A binder for the edge of a β-sheet has two chemical tasks: to satisfy exposed backbone hydrogen-bonding groups, and to cover the neighbouring side chains. In curlin from Alphaproteobacteria, the target here, that edge was rich in alanine and valine and ended in a tyrosine.

Target sequence: MLIKSALKIVVSSTAVLVASTTMATSAQAFWFNTVNINQFGFENAVAGSQTGVFNHLEFWQDGTWNTAVTAQDGAGNVAAIGQSGFNNQAYGDQFGDCHIAGVGQFGTNHYAETNQSGDCNAVAVLQFGSGQSTTANQVGTGNAAVIVQY

Starting minibinder, 69 residues: NKTLTIILNNGEISVSIDSDDDDDDDDEEKEKRRLKKAKKILNKLKDKLSIKELFVLMIKIALDFVEND

The predicted pose of the binder on its target:
């Protein structure tokens, strides 16, 4: 059950990237960023910053005391943060173009940090259980990483 | 607890699992075979897929590990 919900969040960010790229190509006269925020429960917090164009940011939180903060600076970056449970923290930073970052946290007291610099780097962090911690740093072009803690 | 890591860095594929508990030799050997297979698949396809397609494949492989562990 929880793994399928995590898959929805990660696959959704991938599907959004494909749709956004297609729409951006078809409507190149549209120079904007998009953000989608869904918060359910109590005392969840999000913060987002988007500088540039064609960036997409998605937050999904269900639970209590979840915190997600993401900054995008450049063009065509996609970030999606999904948190289900209690006291989960996710921080993301994308500098450059074409980066993909996804974080899924399911359970309690997870910490995830993703930092991307350069072009077209991709990262996914999925955390299950309690007390999982990951920092992923990508510098360069065309790098990819998937980390699952369970 | 286990940490499954799949990385493409500078053209190099690595696939690993880090476990807190390794006192079951049968499970460890099956795990090694699954890791080898995943790395082999990714190496065969890394030059044929776009980075987005490869990333999606990496996620699918990772989730298969978790669901069938």
């Amino acid at each position: 059950m929880l793994i399928k919900s995590a898959l929805k969040i990660v696959v959704s960010s991938t599907a959004v990237l494909v749709a956004s790229t297609t729409m951006a190509t078809s409507a190149q006269a549209f120079w904007f960023n998009t953000v989608n925020i869904n918060q359910f429960g109590f005392e969840n917090a999000v913060a987002g910053s988007q500088t540039g164009v064609f960036n997409h940011l998605e937050f999904w939180q269900d639970g209590t005391w979840n915190t997600a903060v993401t900054a995008q600076d450049g063009a065509g970056n996609v970030a999606a943060i999904g948190q289900s449970g209690f006291n989960n923290q996710a921080y993301g930073d994308q500098f450059g173009d074409c980066h993909i970052a996804g974080v899924g946290q399911f359970g309690t007291n997870h910490y995830a940090e993703t930092n991307q610099s350069g072009d077209c780097n991709a990262v996914a962090v999925l955390q299950f259980g309690s007390g999982q911690s990951t920092t992923a740093n990508q510098v360069g072009t065309g790098n990819a990483a998937v980390i699952v803690q369970y | 607890n286990k940490t499954l890591t799949i990385i493409l860095n500078n053209g190099e594929i690595s696939v690993s699992i880090d476990s807190d508990d390794d006192d079951d030799d049968d499970d460890e050997e099956k795990e090694k075979r699954r890791l080898k297979k995943a790395k082999k698949i990714l190496n065969k396809l890394k030059d044929k897929l776009s980075i987005k397609e490869l990333f999606v494949l990496m996620i699918k492989i990772a989730l298969d590990f978790v669901e069938n562990d």

All structures and outcomes described here came from computational prediction, and none from experiment.

The binder's first strand extended the sheet, with Lys2, Leu4, Ile6 and Leu8 forming backbone hydrogen bonds to target Tyr150, Val148, Val146 and Ala144, respectively. Its second helix laid Ile51, Phe55, Met58, Ile59 and Val66 across the adjoining face. Each mutant was made from, and compared with, the best binder so far, called the parent sequence.

## Mutant 1: K52L/F55V/L63F

Binder Lys52 grazed target Thr21 and Ile100, Phe55 covered target Ile100, Ala122, Val123, Ala124 and Val146, and Leu63 met target Leu7. Replacing all three was expected to reduce affinity. Leu52 reached target Val18 and Ile100, and Phe63 added target Leu126, but Val55 kept only Ala122. Losing the broad ring probably outweighed the gains, although no edit was isolated.

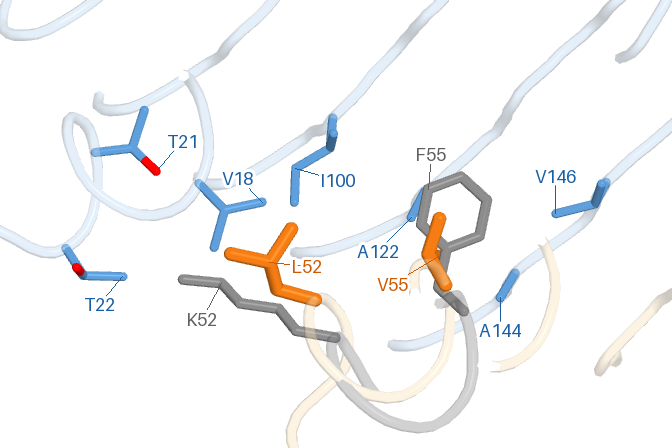
F55V and K52L near target Val18, Ile100, Ala122 and Val146, with old side chains gray, new ones orange and target residues blue. Only one of the repeated predictions is pictured each time, with dashes for its possible hydrogen bonds; the discussion ignores those that don't recur across predictions.

## Mutant 2: K2Y/E67Y

Binder Lys2 lay against target Tyr150, while Glu67 brushed target Ile3 and Lys4. This mutant was a poorer predicted binder. Tyr2 preserved the Tyr150 contacts, Tyr67 found no stable partner, and binder Phe55 lost target Ile100. Either edit could have been responsible.

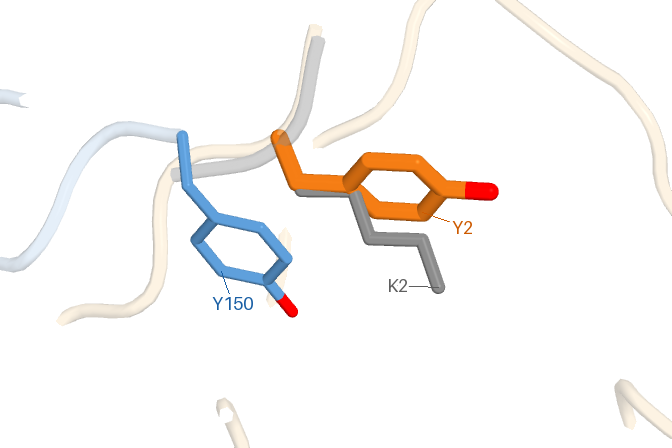
K2Y beside target Tyr150.

## Mutant 3: I7T

Ile7, in the binder's pairing strand, only skimmed target Ala144 and Ala145. With threonine there, the design was predicted to bind more tightly and became the parent sequence. Thr7 settled against Ala145 and binder Ile59 gained target Val146, although helix contacts with target Ile100 and Leu7 disappeared. Threonine keeps the β-branching that suits a strand, and its smaller size may have allowed a closer fit.

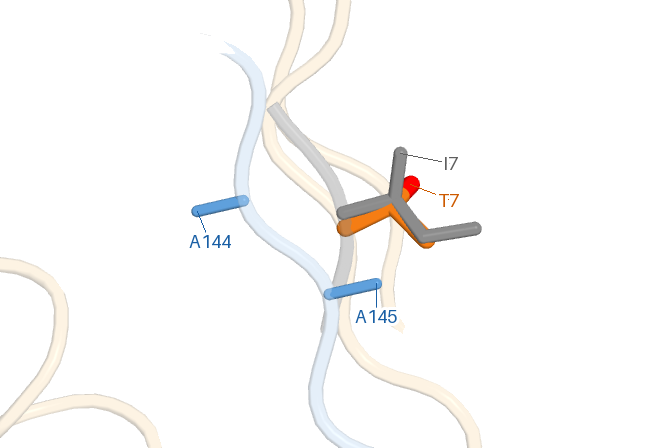
I7T beside target Ala144 and Ala145.

## Mutant 4: K2M/I6L

Binder Lys2 and Ile6 paired with the backbone of target Tyr150 and Val146. Together, the edits were expected to reduce affinity. Both pairings survived, but binder Met58 lost target Ala145. Removing the lysine's charge or the isoleucine's strand-favoring branch could have contributed.

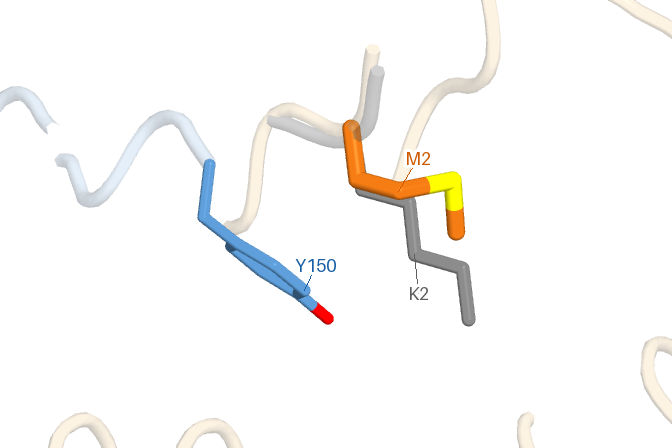
K2M next to target Tyr150.

## Mutant 5: N1S/L8F/K52R

Binder Asn1 lightly touched target Gln132 and Tyr150, Leu8 paired with target Ala144, and Lys52 rested on target Ile100. The result was a better predicted binder, and all three edits were carried forward. The new residues kept the same partners, while binder Asn10 lost its backbone hydrogen bond to target Asn143. These contacts did not explain the gain.

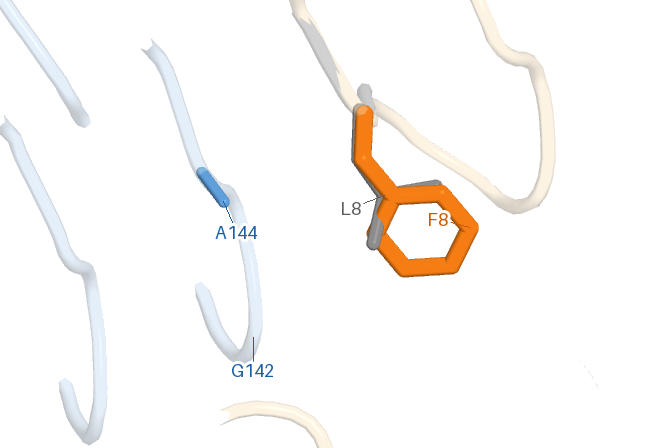
L8F near target Gly142 and Ala144.

## Mutant 6: K2V

Binder Lys2, which both bonded to and leaned on target Tyr150, was now changed alone. The valine version was predicted to bind more weakly. Both interactions persisted, so the cause was unclear; lysine's length or charge may have suited the target's terminal tyrosine better.

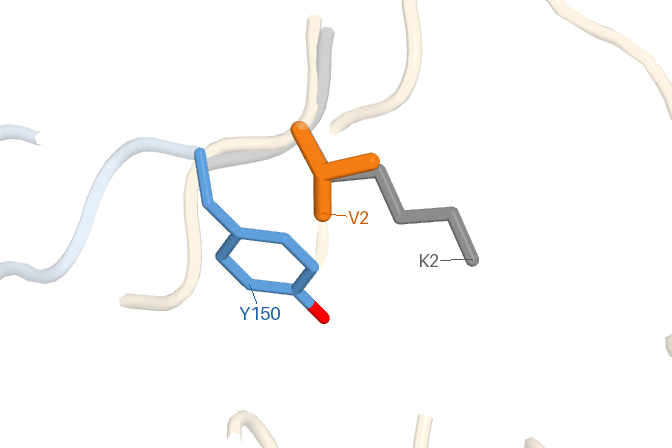
K2V alongside target Tyr150.

## Mutant 7: K2L/F8L

Binder Lys2 and Phe8 held opposite ends of the strand pairing, at target Tyr150 and Ala144. Leucine at both positions was expected to reduce affinity greatly. The backbone bonds remained, suggesting a side-chain effect that the contacts did not reveal and that could not be assigned to one edit.

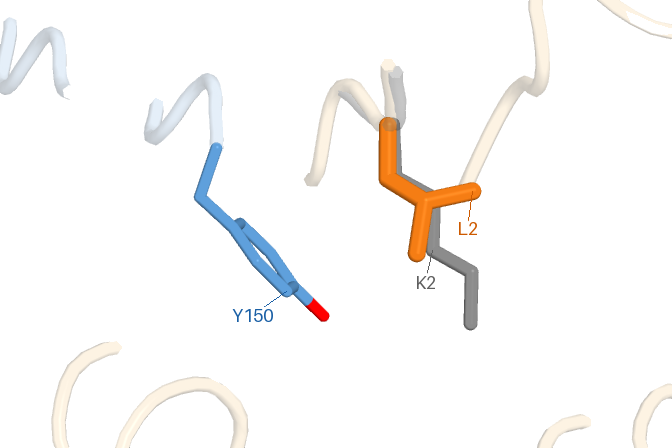
K2L with target Tyr150.

## Mutant 8: L4A/N9Q/R52K

Binder Leu4 paired with target Val148, Asn9 grazed target Asn143 and Ala144, and Arg52 lay on target Ile100. A poorer predicted binder resulted. Ala4 and Lys52 kept those contacts, and Gln9 brushed only Asn143. Alanine's small size and low strand preference offered one plausible cause.

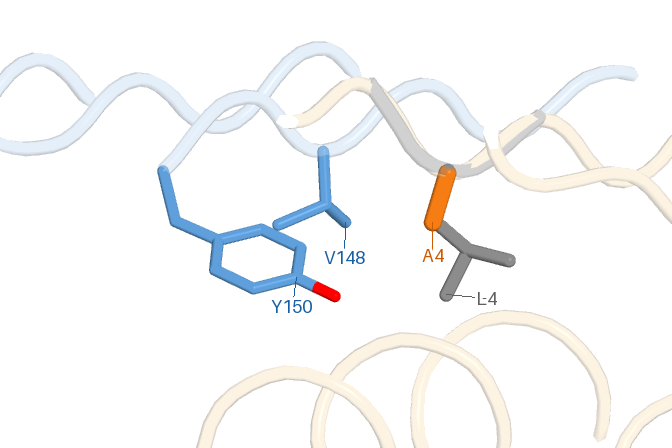
L4A near target Val148 and Tyr150.

## Mutant 9: I17F/M58F

Ile17, on the binder's second strand, scarcely reached target Tyr150, whereas helical Met58 spanned target Ala144, Ala145 and Val146. The mutant was predicted to bind far more weakly. Phe17 stayed marginal and Phe58 lost Ala145, though binder Ile51 gained Ala144. A rigid ring may have fitted poorly where methionine could bend, but I17F could also have contributed.

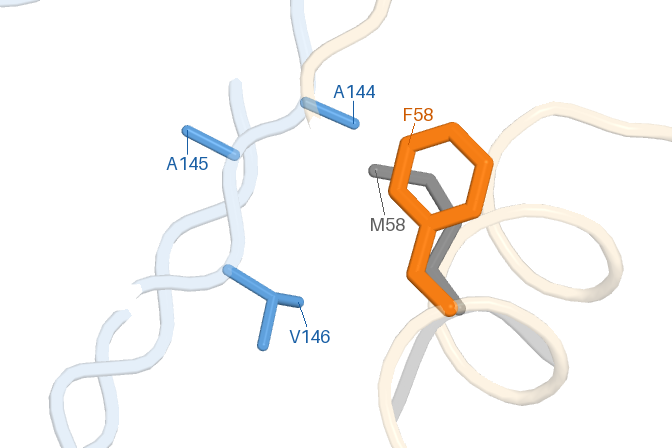
M58F facing target Ala144, Ala145 and Val146.

## Mutant 10: I51F

Ile51, early in the binder's second helix, contacted only target Gly142. Phenylalanine there was expected to enhance affinity, and it entered the parent sequence. The ring kept Gly142 and added target Ala122, Asn143 and Ala144. Glycine and alanine leave a shallow surface, which a broad aromatic side chain probably covered more fully.

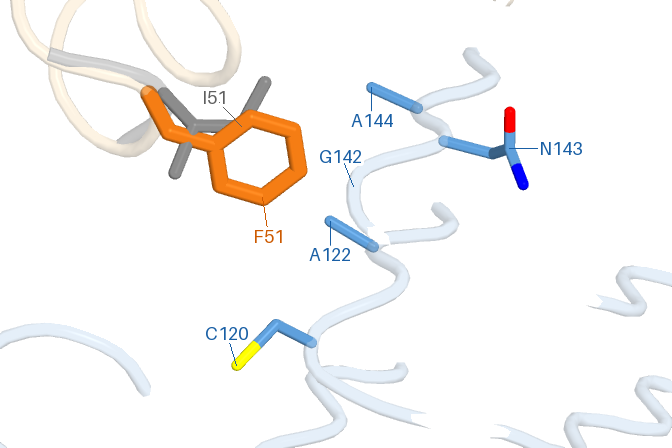
I51F near target Cys120, Ala122, Gly142, Asn143 and Ala144, with the old binder laid onto the new pose.

## Mutant 11: M58H

Binder Met58 still stretched over target Ala144, Ala145 and Val146. Histidine made a much poorer predicted binder. The complex could not be modelled reliably, so its new contacts were unknown. Burying a polar ring against this nonpolar patch was probably costly.

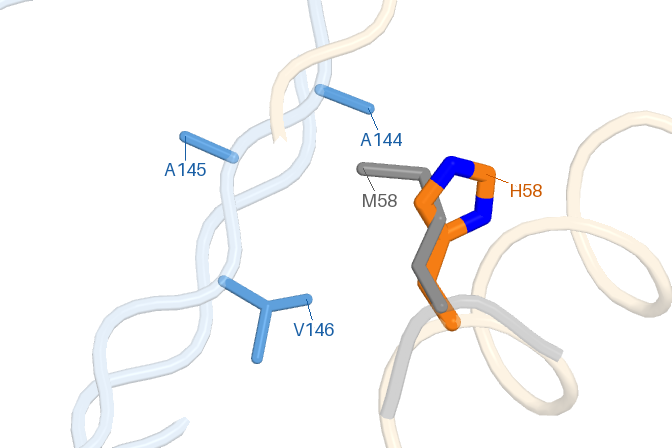
M58H with target Ala144, Ala145 and Val146.

## Mutant 12: R52K

In this parent sequence, binder Arg52 had no persistent target partner. Restoring lysine left predicted affinity about the same, and arginine was retained. Lys52 did reach target Ile100, but that contact apparently added little.

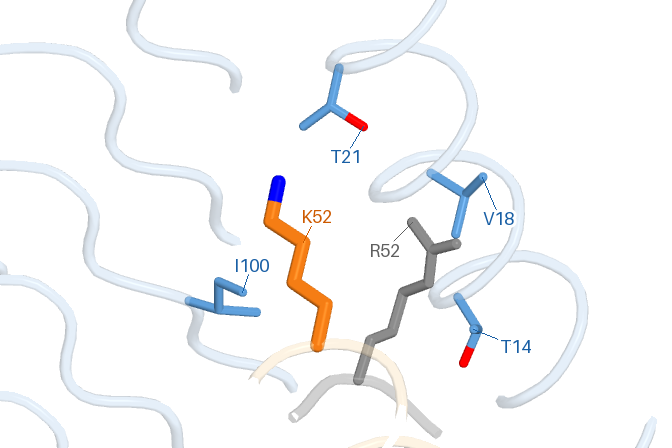
R52K near target Thr14, Val18, Thr21 and Ile100.

## Mutant 13: N9Q

Binder Asn9 sat against target Asn143 at the end of the pairing strand. Lengthening it to glutamine made no clear difference to expected affinity, and the edit was not kept. Gln9 only skimmed Asn143, suggesting that close contact there was dispensable.

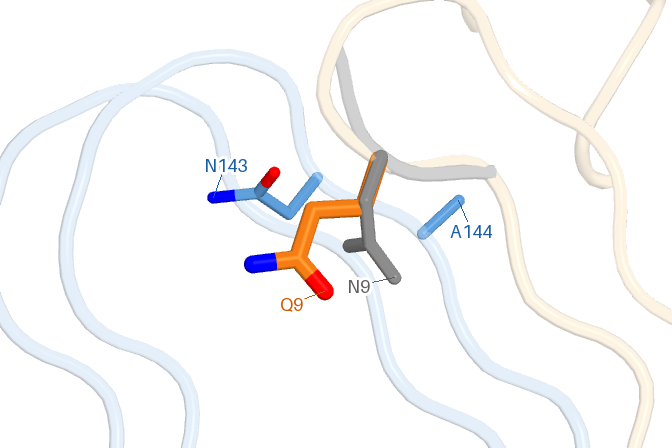
N9Q beside target Asn143 and Ala144.

## Mutant 14: S1Q/L4V/T7I

Binder Ser1 brushed target Gln132 and Tyr150, Leu4 paired with target Val148, and Thr7 rested on target Ala145. The combination was predicted to bind more weakly. Gln1 engaged Gln132 and Val4 kept its pairing, but Ile7 loosened from Ala145. Elsewhere, binder Ala62 replaced Val66 against target Val148, Phe65 gained a backbone hydrogen bond to target Tyr150, and Asn9 lost its packing with target Asn143. Undoing I7T probably contributed, given mutant 3.

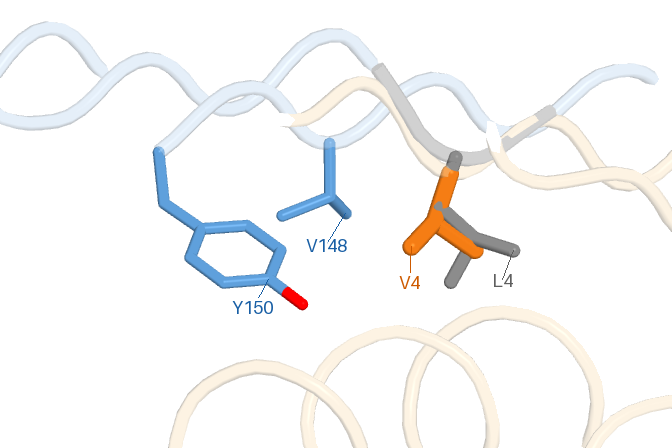
L4V near target Val148 and Tyr150.

## Mutant 15: M58L

Binder Met58, lying across target Ala144, Ala145 and Val146, was exchanged for another nonpolar residue of similar size. This was expected to reduce affinity. Leu58 held only Val146, and a new hydrogen bond from binder Asp69 to target Tyr150 did not compensate. The position seemed to need methionine's unbranched reach as well as its hydrophobicity.

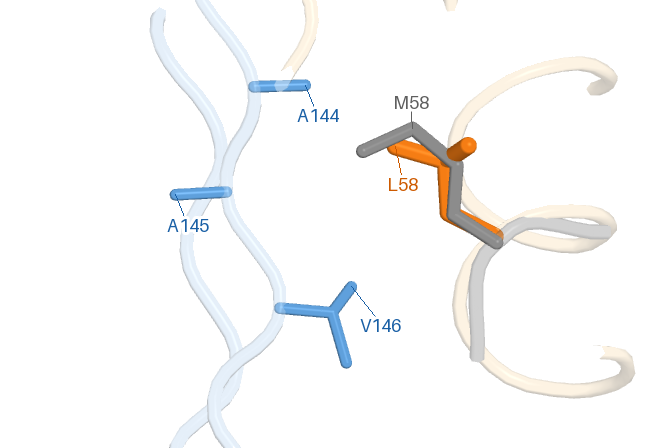
M58L facing target Ala144, Ala145 and Val146.

## Mutant 16: N9Q/D25E

Binder Asn9 contacted target Asn143, while Asp25, in the first helix, had no regular target contact. Predicted binding was essentially unchanged, so the parent sequence stayed. Gln9 met Asn143 and Glu25 remained unengaged. Both edits conserved their functional groups, which probably explained the tolerance.

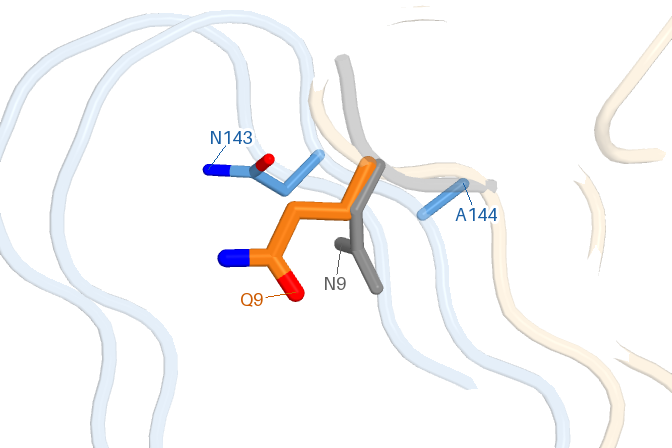
N9Q next to target Asn143 and Ala144.

## Mutant 17: E31H/V56F

Neither Glu31 in the binder's first helix nor Val56 in its second touched the target consistently. The mutant was predicted to bind more tightly, and both edits were kept. His31 and Phe56 also lacked steady target partners. However, binder Phe51 gained target Cys120 and Asp69 hydrogen-bonded to target Tyr150, while Asn9 and Met58 lost packing against target Asn143 and Ala145, respectively. The benefit may have been indirect, perhaps through the seating of the helices.

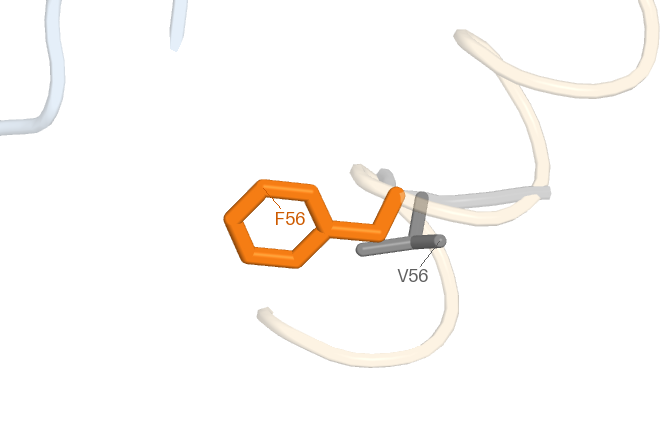
V56F, with no target residue close enough to be drawn.

## Mutant 18: N9Q/I17L/R52K

Binder Asn9 now hydrogen-bonded to target Asn143, Ile17 leaned on target Tyr150, and Arg52 met target Ile100. The mutant was a comparable predicted binder and was not adopted. Gln9 traded the hydrogen bond for packing, Leu17 merely grazed Tyr150, and Lys52 kept Ile100. This tolerance of N9Q and R52K pointed to L4A as the likely liability in mutant 8.

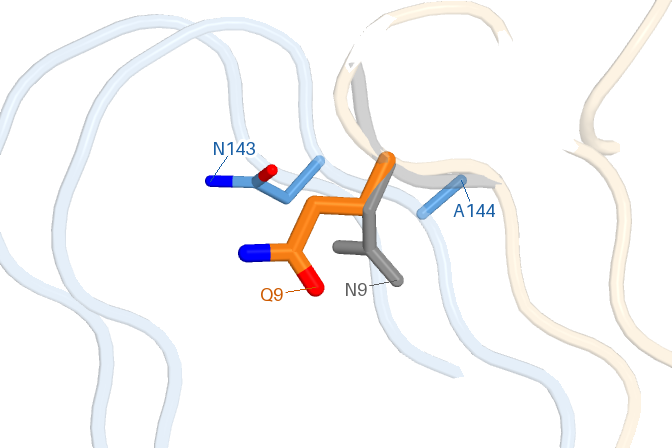
N9Q with target Asn143 and Ala144.

## Mutant 19: R52K

Binder Arg52, resting on target Ile100, was again changed alone. Expected affinity hardly moved, and arginine stayed. Lys52 made the same contact, suggesting that either long, positively charged side chain served.

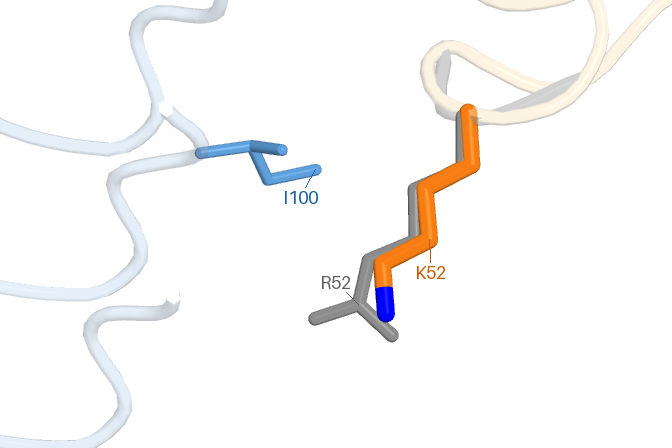
R52K beside target Ile100.

The best design was mutant 17, which carried N1S/I7T/L8F/E31H/I51F/K52R/V56F relative to the start. It was a far better predicted binder than the starting design, with a confidently modelled interface.

Final sequence: SKTLTITFNNGEISVSIDSDDDDDDDDEEKHKRRLKKAKKILNKLKDKLSFRELFFLMIKIALDFVEND

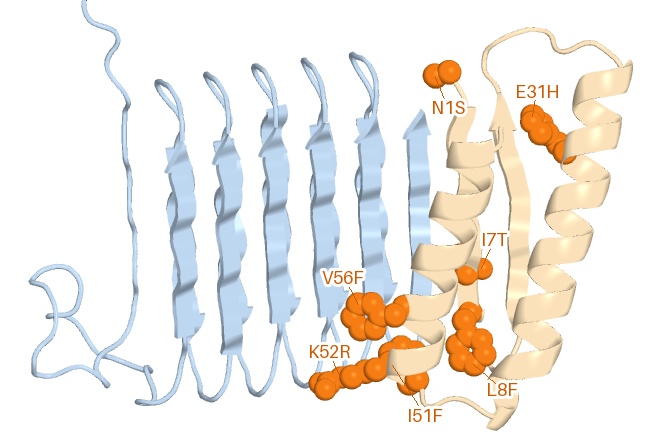
The final complex, with the target pale blue, the binder pale orange and side chains that differ from the start as orange spheres.

Against this target, the predictions favored a binder strand whose positions 2, 4, 6 and 8 paired with the target backbone from Tyr150 to Ala144. Single edits supported lysine at 2 and the small, branched threonine at 7. Support for Leu4, Ile6 and Phe8 came only from combined edits, as did that for His31 and Phe56 outside the interface.

On the binder helix, the predictions favored nonpolar coverage of the target's small side chains: phenylalanine at 51, probably also at 55, and flexible methionine at 58. Binder Ile59, Leu63 and Val66 extended that surface, and Asp69 bonded to target Tyr150. Position 52 accepted lysine or arginine, and position 9 either amide. The predictions argued against polar or branched replacements for Met58 and, less directly, against phenylalanine there, against shrinking Phe55 or Leu4, and against nonpolar residues generally at position 2.